The target is the ubiquinone biosynthesis accessory factor UbiT from Corallincola.

Target sequence: MLPLKLRDWIVSHGPGLVRRPLSVTPFAVYRPLLAKVLDQLLAEPLAEGELDFLEGRWLKIDISDLGMEFCLSVSNEQLKLSSNIPDSDVIFSAQLNDLVLISARREDPDTLFFQRKLKIEGDTELGLEVKNLLAQLDMELLPGWLQKSSETAADWVESANRRQLIESDPA

Starting nanobody, numbered sequentially along the chain: EVQLVESGGGQVETGGSLRLSCQASGSISSILMMAWFRQRPGKEREFVATIESKKGPTTYGSSVKGRFTISRDNAKSTVYLQMNSLKPEDTAVYYCYAFTKEGESWGQGTQVTVSS

Predicted complex (target, then binder):
């Protein structure tokens, strides 16, 4: 078990550490992993028509503390993935730790949306469809190692957030 | 523009139930989702429950999950909050909220008081 100080440090500084090597890694290098994860999560919704709202439309996903952006669309029942689409129809923004909480089912996307931790810019109707898709995704389709890592990271994030609230709310 | 009017608030004893109503009027076709918030004494306004105009999940704040149920009647343009097993900590001003194509709209609020 890692000491609490180290866990809290990782939660607060880990995204910044990942951001640096990620910023010098071309999209083509991490695209295969990203595409595999997205295919595992989205193949069933795509086949069922739940992604039809993206036909001919571009969604930008911005993981702001990682400095990672990528764009999604659908064409002919196939996902399209790009590193940059200028004027995307909607931008969905979040930080890594909040996405970790969603993936481990520790928070609902609606709760984070109303807390302004999930941000939607551009076409708001399209953005709500994205939020609903995120809430419905079956996270059990993720590879088992990623599920376990996500659960551990979520425990650390929740613990760090609770300690921070206690320190900022004297009484 | 969307106008929201809450009703159904009042005083109830611990363990009791209340049903809040929120009727929307105006540009109701622009409403994408509706929600209930509450502001407990001395606290910030907090999320209680949400329901979308079309398909989508209902979602609840952790403190009310299992006790409160949000529903809608599209014919009446009305959203309901059924509050069961009420506790004194549920005492708050409850606000109806609409997220629309043009922005956010808020009701005036209705007081719910749960006595021990």
């Amino acid at each position: 078990m890692l000491p609490l100080k180290l866990r809290d440090w990782i939660v607060s500084h880990g995204p910044g550490l990942v951001r640096r090597p990620l910023s010098v890694t071309p999209f083509a290098v991490y695209r295969p992993l990203l595409a595999k994860v997205l295919d595992q999560l989205l193949a069933e919704p795509l086949a069922e028509g739940e992604l039809d709202f993206l036909e001919g439309r571009w969604l930008k996903i911005d993981i702001s503390d990682l400095g990672m952006e990528f764009c999604l669309s659908v064409s002919n029942e196939q996902l399209k993935l790009s590193s940059n689409i200028p004027d995307s129809d909607v931008i969905f923004s979040a930080q890594l730790n909040d996405l970790v909480l969603i993936s481990a089912r520790r928070e609902d996307p609606d709760t984070l949306f109303f807390q302004r931790k999930l941000k939607i810019e551009g076409d708001t109707e399209l953005g709500l469809e994205v939020k609903n898709l995120l809430a419905q995704l079956d996270m059990e389709l993720l590879p088992g190692w990623l599920q376990k890592s996500s659960e551990t990271a979520a425990d650390w994030v929740e613990s760090a957030n609770r300690r921070q609230l206690i320190e900022s709310d004297p009484a | 523009e969307v106008q929201l009017v809450e009703s159904g608030g009042g005083q109830v004893e611990t363990g009791g139930s209340l049903r809040l109503s929120c009727q929307a009027s105006g540009s109701i076709s622009s409403i994408l989702m509706m929600a209930w918030f509450r502001q407990r004494p001395g606290k910030e306004r907090e999320f209680v429950a949400t329901i979308e105009s079309k398909k989508g999940p209902t979602t609840y704040g952790s403190s009310v999950k299992g006790r409160f149920t949000i529903s809608r009647d599209n014919a009446k343009s009305t959203v309901y909050l059924q509050m069961n097993s009420l506790k004194p900590e549920d005492t708050a001003v409850y606000y109806c909220y609409a997220f629309t194509k043009e922005g956010e709209s808020w009701g005036q609020g209705t007081q719910v008081t749960v006595s021990s």

All structures and changes in binding described here are computed predictions, not measurements.

Does swapping the binder's Tyr97 to Met and Phe99 to Val make the association less stable? No, it is predicted to become much more stable, and this variant becomes the incumbent, the design that further swaps build on. In CDR3, Met97 keeps the tyrosine's contact with target Phe114, while Val99 meets that ring instead of target Phe113, Thr124 and Leu128. Aliphatic side chains may fit better around Phe114, but the contacts do not readily explain so large a gain, especially as binder Lys101 loses its salt bridge to target Glu125.

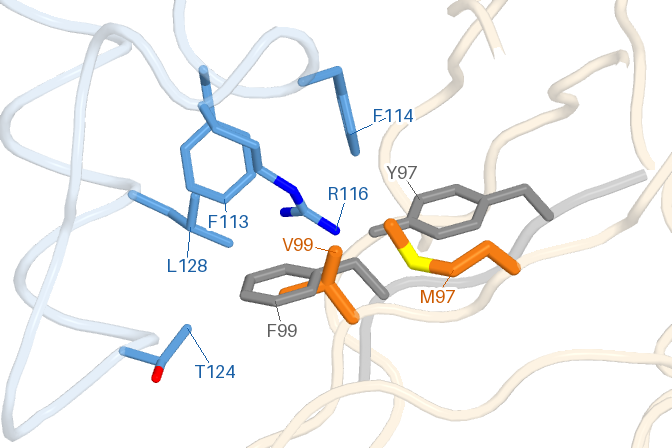
Tyr97 to Met and Phe99 to Val near target Phe113, Phe114 and Leu128, with old side chains gray, new ones orange and target residues blue. Throughout, dashed lines are the polar contacts of just the one model drawn; the discussion ignores those that don't recur across predictions.

Would trading the incumbent for the variant with Leu32 to Gly and Glu52 to Asn improve our hit? No, a large setback is predicted, with no reliable binding pose. In the incumbent, CDR1's Leu32 rests against target Thr124, Glu125 and Leu128, and CDR2's Glu52 hydrogen-bonds to target Asn132. Glycine has no side chain to cover that helical patch, though either swap could be responsible.

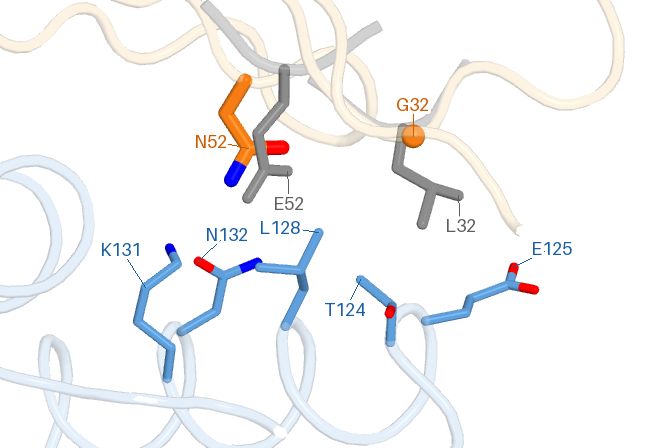
Leu32 to Gly and Glu52 to Asn, overlaid on the incumbent's pose near target Thr124, Glu125, Leu128 and Asn132.

What do Glu52 to Ile and Thr59 to Asp in CDR2 do to affinity? Predicted affinity falls sharply, and the binder cannot be placed with confidence. Its Thr59 had touched target Asp108 and hydrogen-bonded to target Asp110, so an aspartate there plausibly meets repulsion. Isoleucine also cannot keep the glutamate's hydrogen bond to target Asn132.

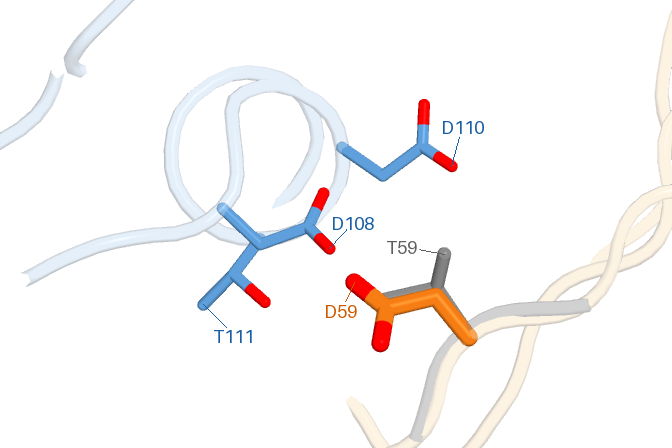
Thr59 to Asp, overlaid on the incumbent's pose beside target Asp108, Asp110 and Thr111.

Is the variant with Glu52 to Leu and Pro57 to Ser a stronger binder than the incumbent? Yes, it is predicted to be stronger, and both swaps carry forward. The pose shifts, and Leu52 lies against target Leu128, Glu129 and Asn132, replacing a hydrogen bond with broader packing. Ser57 grazes target Asn132, where proline had no lasting contact, and binder Lys55 settles against target Glu129. Removing a negative charge near that glutamate may help, but neither swap is tested alone.

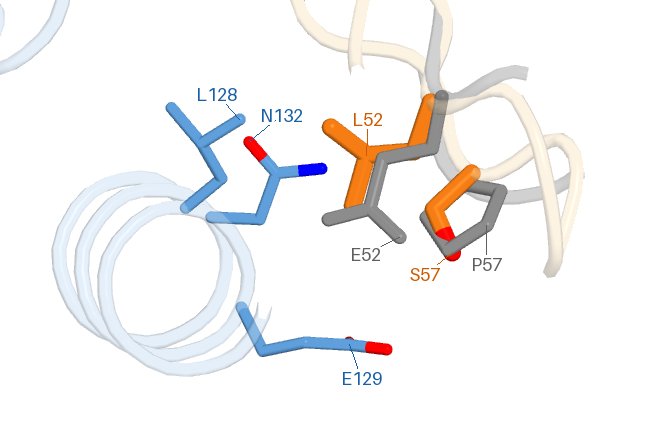
Glu52 to Leu and Pro57 to Ser near target Leu128, Glu129 and Asn132, with the old binder overlaid on the new pose.

Would Thr50 to Tyr and Glu104 to Met be a step backward for this binder? Yes, predicted binding worsens greatly, leaving no convincing pose. Thr50 in CDR2 had sat against target Phe114, where a tyrosine may be too bulky. Methionine in CDR3 cannot preserve Glu104's salt bridge to target Arg116.

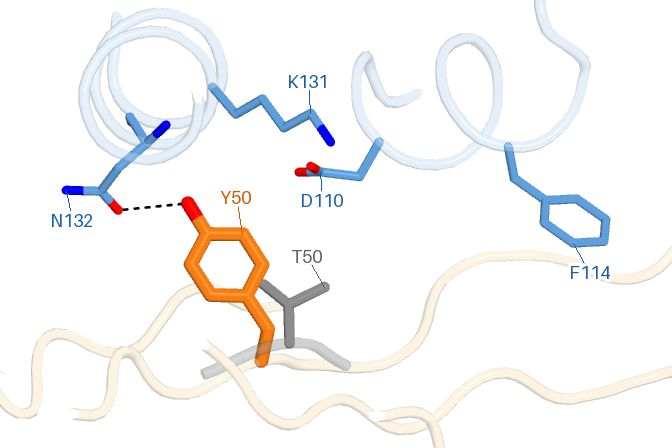
Thr50 to Tyr among target Asp110, Phe114, Lys131 and Asn132.

How is the thermodynamic favourability of binding affected by Leu52 to Val and Lys55 to Asn in CDR2? It is predicted to go down. In a shifted pose, the shorter Val52 only brushes target Asp110 and Asn132, and Asn55 only skims target Gln136. Losing the leucine's packing and the lysine's salt bridge to target Glu129 probably loosens the hold on that helix.

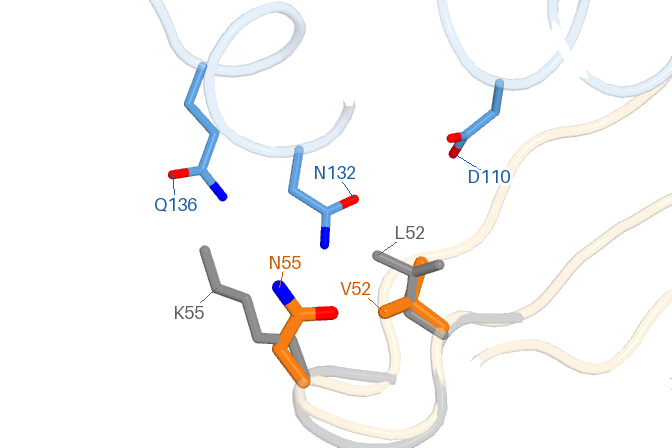
Leu52 to Val and Lys55 to Asn near target Asp110, Asn132 and Gln136, with the old binder overlaid on the new pose.

Do the binder swaps Leu32 to Lys and Lys55 to Pro destabilize the association? Yes, the modelled association is far less stable, and its geometry is uncertain. Lysine brings a charge to where leucine had covered target Leu128. Proline gives up the salt bridge to target Glu129 and may also distort CDR2.

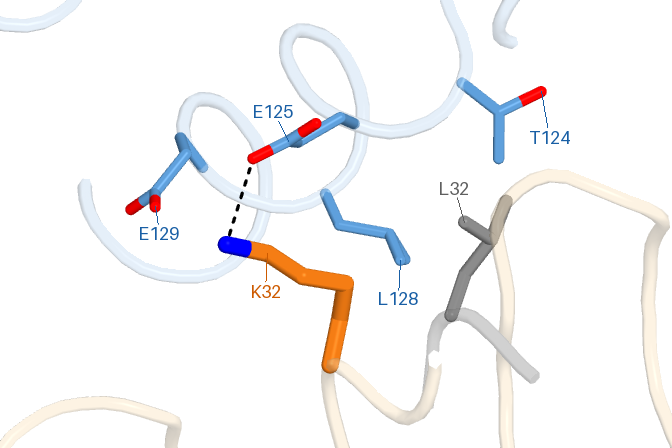
Leu32 to Lys beside target Thr124, Glu125, Leu128 and Glu129.

Would adopting the variant with Leu52 to Lys and Thr58 to Ile improve our hit? No, the prediction is a major setback, without a trustworthy pose. Although target Glu129 is nearby, lysine may be a poor substitute for leucine's nonpolar packing along that helix. Binder Thr58 had only light contact with target Asn132 and Gln136, and its share of the loss is unclear.

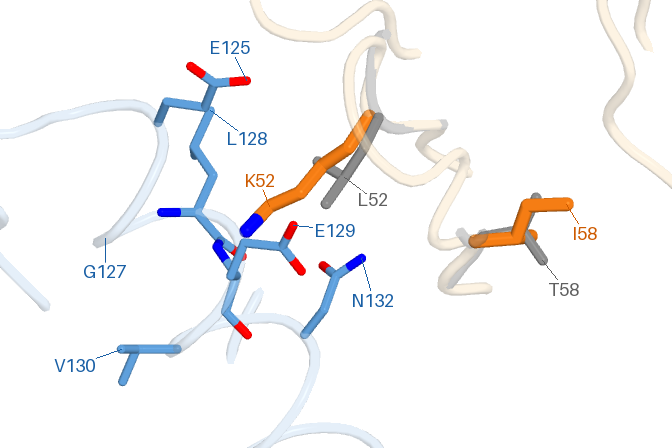
Leu52 to Lys and Thr58 to Ile, overlaid on the incumbent's pose near target Leu128, Glu129 and Asn132.

What effect do Ala35 to Gly and Ser57 to Ala have on the binder's affinity? No discernible effect is predicted, so the incumbent stays. Gly35 in CDR1 gives up a faint contact with target Phe114, while Ala57 grazes target Asn132 much as serine did. Some packing on target Phe114 and Leu128 is lost elsewhere and some on Thr111 is gained, apparently at little net cost.

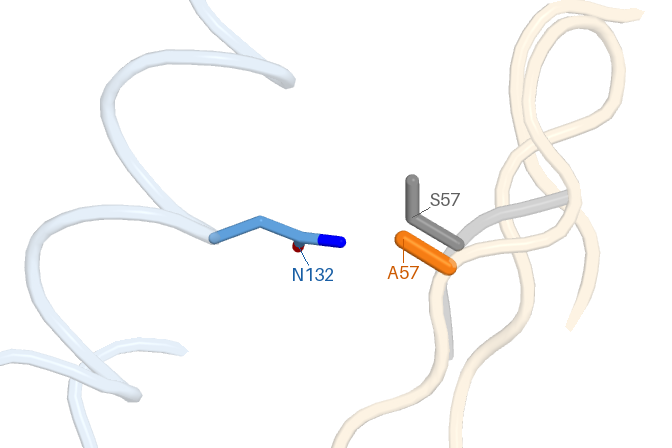
Ser57 to Ala beside target Asn132.

Does the variant with Lys55 to Arg and Gly56 to Asp bind more strongly than the incumbent? Yes, computed binding is stronger, making it the new incumbent. Arg55 keeps the salt bridge to target Glu129, and Asp56, like the glycine, has no persistent target contact. Nearby, binder Ser57 gains a backbone hydrogen bond to target Asn132 and a hydrogen bond to target Gln136. Binder Thr59 gains packing against target Asp110, while binder Leu52 leaves target Leu128. Together the swaps may settle CDR2 into a better shape.

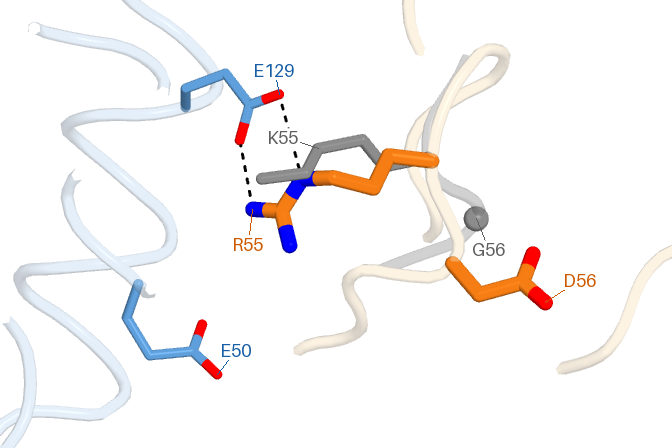
Lys55 to Arg and Gly56 to Asp with target Glu50 and Glu129.

Would Leu32 to Pro and Thr58 to Glu set this binder back? Yes, binding is expected to worsen. Pro32 still meets target Glu125 but no longer covers Thr124 or Leu128. Glu58 only brushes target Asn132 and Gln136, without the threonine's backbone hydrogen bond to the latter. Either loss could account for the decline.

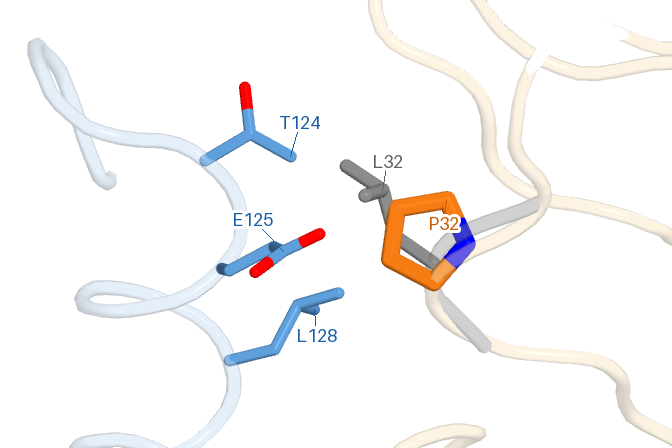
Leu32 to Pro beside target Thr124, Glu125 and Leu128.

What happens to the favourability of binding with Ser57 to Thr and Thr59 to Ser in CDR2? It drops steeply in the prediction. Thr57 rests against target Asn132 but lacks serine's hydrogen bonds to that residue and Gln136. Ser59 keeps the hydrogen bond to target Asp110 yet loses packing against target Asp110, Asn132 and Ala135. The fit seems close enough that adding one methyl group and removing another disrupts it.

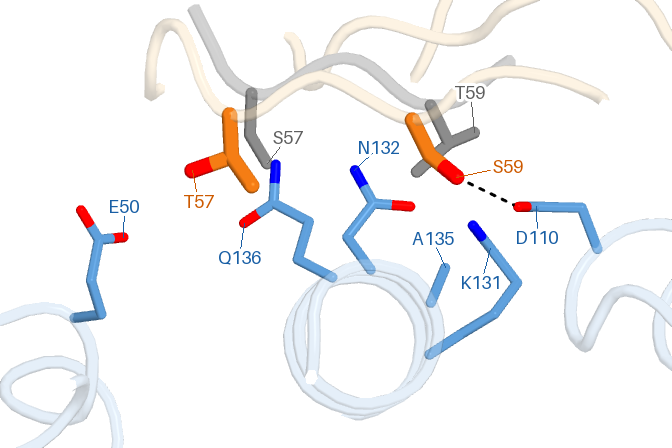
Ser57 to Thr and Thr59 to Ser near target Asp110, Asn132, Ala135 and Gln136.

Is the association less stable after swapping the binder's Arg55 to Tyr and Ser57 to Pro? Yes, it is predicted to be much less stable, and no dependable pose emerges. Tyrosine cannot form the salt bridge to target Glu129. Proline has neither a hydroxyl nor a backbone NH, so it probably disrupts the hydrogen bonding to target Asn132 and Gln136.

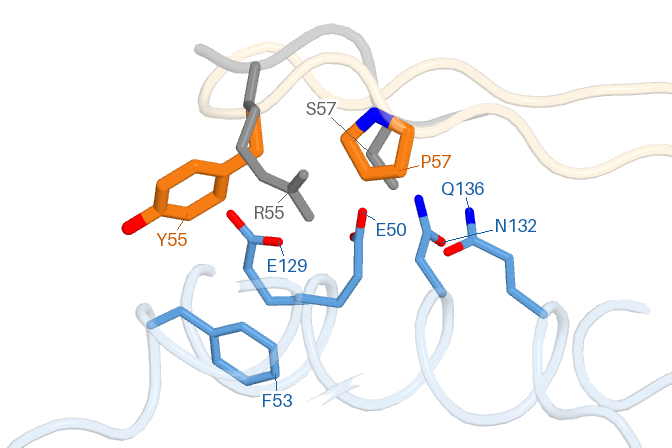
Arg55 to Tyr and Ser57 to Pro, overlaid on the incumbent's pose near target Glu129, Asn132 and Gln136.

Would the variant with Met33 to Asp and Ser57 to Tyr make a better hit than the incumbent? No, it is a severe predicted setback. Met33 in CDR1 had nestled against target Phe114, Leu128 and Lys131, which aspartate scarcely reaches, and a short, charged side chain likely suits this largely nonpolar patch poorly. The pose shifts, with Tyr57 hydrogen-bonding to target Asp108 instead of Asn132 and Gln136.

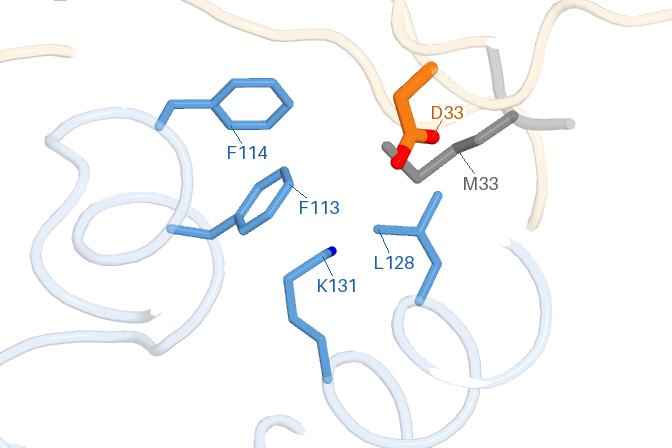
Met33 to Asp among target Phe113, Phe114, Leu128 and Lys131.

How does the binder's affinity respond to Ser57 to Pro and Glu102 to Tyr? Computed affinity decreases greatly. Pro57 merely grazes target Asn132, losing serine's hydrogen bonds, and framework Phe47 loses contact with target Asp108. Position 102 in CDR3 has no sustained target contact before or after, which makes the proline the likelier cause.

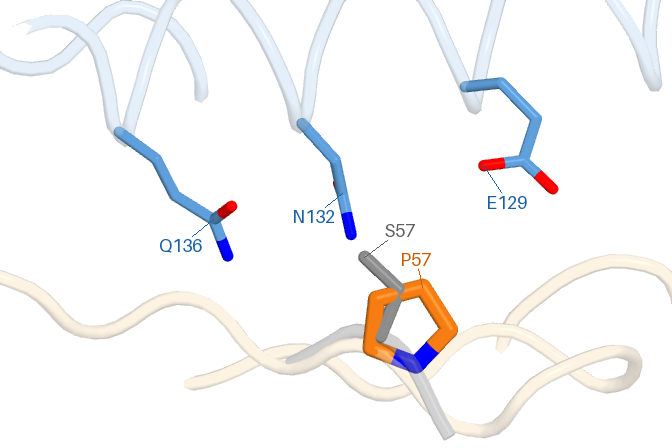
Ser57 to Pro near target Glu129, Asn132 and Gln136.

Is the variant with Leu32 to Tyr and Thr59 to Val stronger than the incumbent? No, it is predicted to bind far more weakly, with no settled placement. Valine matches threonine's shape but lacks a hydroxyl to hydrogen-bond with target Asp110. Tyrosine may crowd the leucine's site on target Thr124, Glu125 and Leu128.

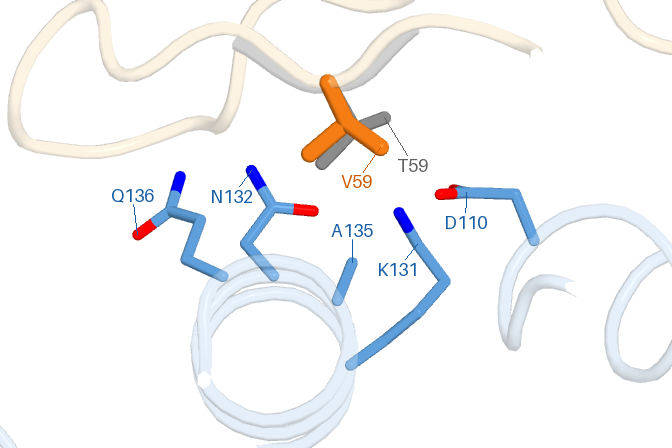
Thr59 to Val, overlaid on the incumbent's pose near target Asp110, Asn132 and Ala135.

Are Leu32 to Asn and Met33 to Lys a step backward for this binder? Yes, modelled binding is much worse, and the pose is unresolved. Both original CDR1 side chains touch target Leu128, and Met33 also reaches target Phe114 and Lys131. Polar replacements probably weaken that hydrophobic cover, and the new lysine may be repelled by target Lys131.

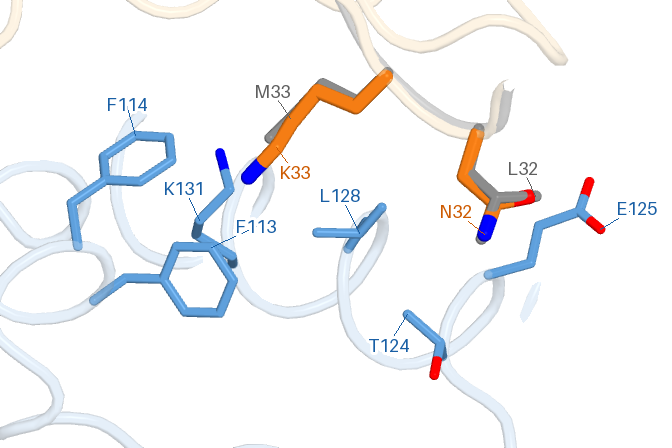
Leu32 to Asn and Met33 to Lys, overlaid on the incumbent's pose near target Phe114, Leu128 and Lys131.

How do the binder swaps Ala35 to Gly and Thr50 to Ala affect the favourability of binding? It is predicted to go down a long way. Both positions lose touch with target Phe114, and binder Ser57 loses its backbone hydrogen bond to target Asn132. Because Gly35 is tolerated in an earlier variant, suspicion falls on Ala50, or on shrinking both side chains at once.

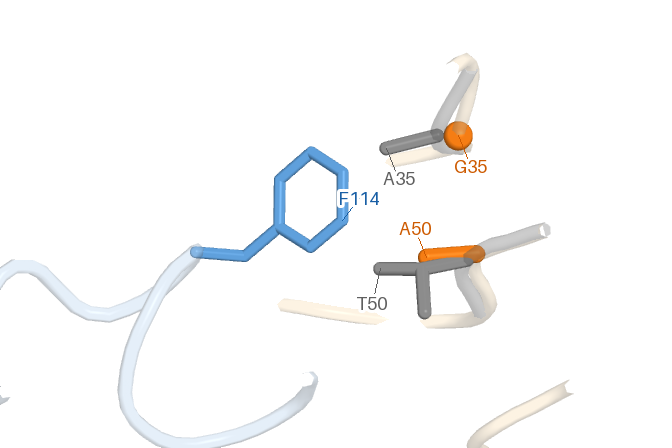
Ala35 to Gly and Thr50 to Ala beside target Phe114, with the old binder overlaid on the new pose.

Which design is best overall? It combines Glu52 to Leu, Lys55 to Arg, Gly56 to Asp, Pro57 to Ser, Tyr97 to Met and Phe99 to Val. It is predicted to bind far better than the starting nanobody, with a confidently modelled interface.

Final sequence: EVQLVESGGGQVETGGSLRLSCQASGSISSILMMAWFRQRPGKEREFVATILSKRDSTTYGSSVKGRFTISRDNAKSTVYLQMNSLKPEDTAVYYCMAVTKEGESWGQGTQVTVSS

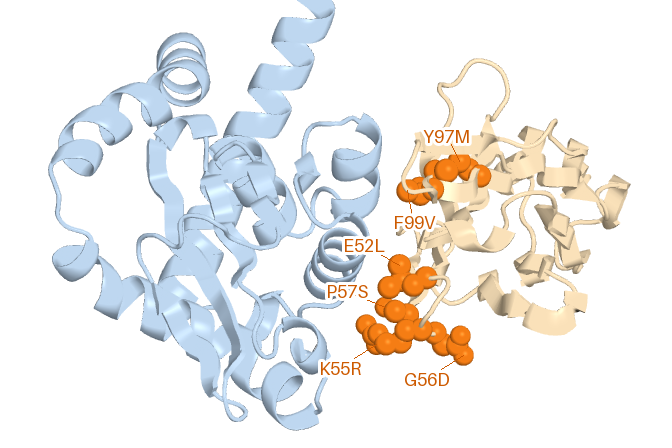
The whole final complex, with the target pale blue, the binder pale orange and side chains that differ from the start as orange spheres.

What does this target want from a binder? The predictions favor close, mostly nonpolar packing around target Phe114, supplied by binder Met33, Phe37, Phe47, Thr50 and Met97. Along the target helix from Thr124 to Gln136, they favor leucines at binder positions 32 and 52. They also favor hydrogen bonds from a small Ser57 to target Asn132 and Gln136, from binder Thr58 through a backbone contact to target Gln136, and from binder Thr59 to target Asp110. Complementary charges complete the interface, pairing binder Arg55 with target Glu129 and binder Glu104 with target Arg116.

Since the swaps come in pairs, individual preferences remain inferences. On the binder, the predictions discourage replacing Leu32, putting charge at 33 or 52, resizing Thr50, removing the positive charge at 55, and exchanging Thr59 even for a close relative. Alanine is tolerated at 57 before that position's hydrogen bonds form, but once they are in place, proline and larger side chains accompany steep predicted losses.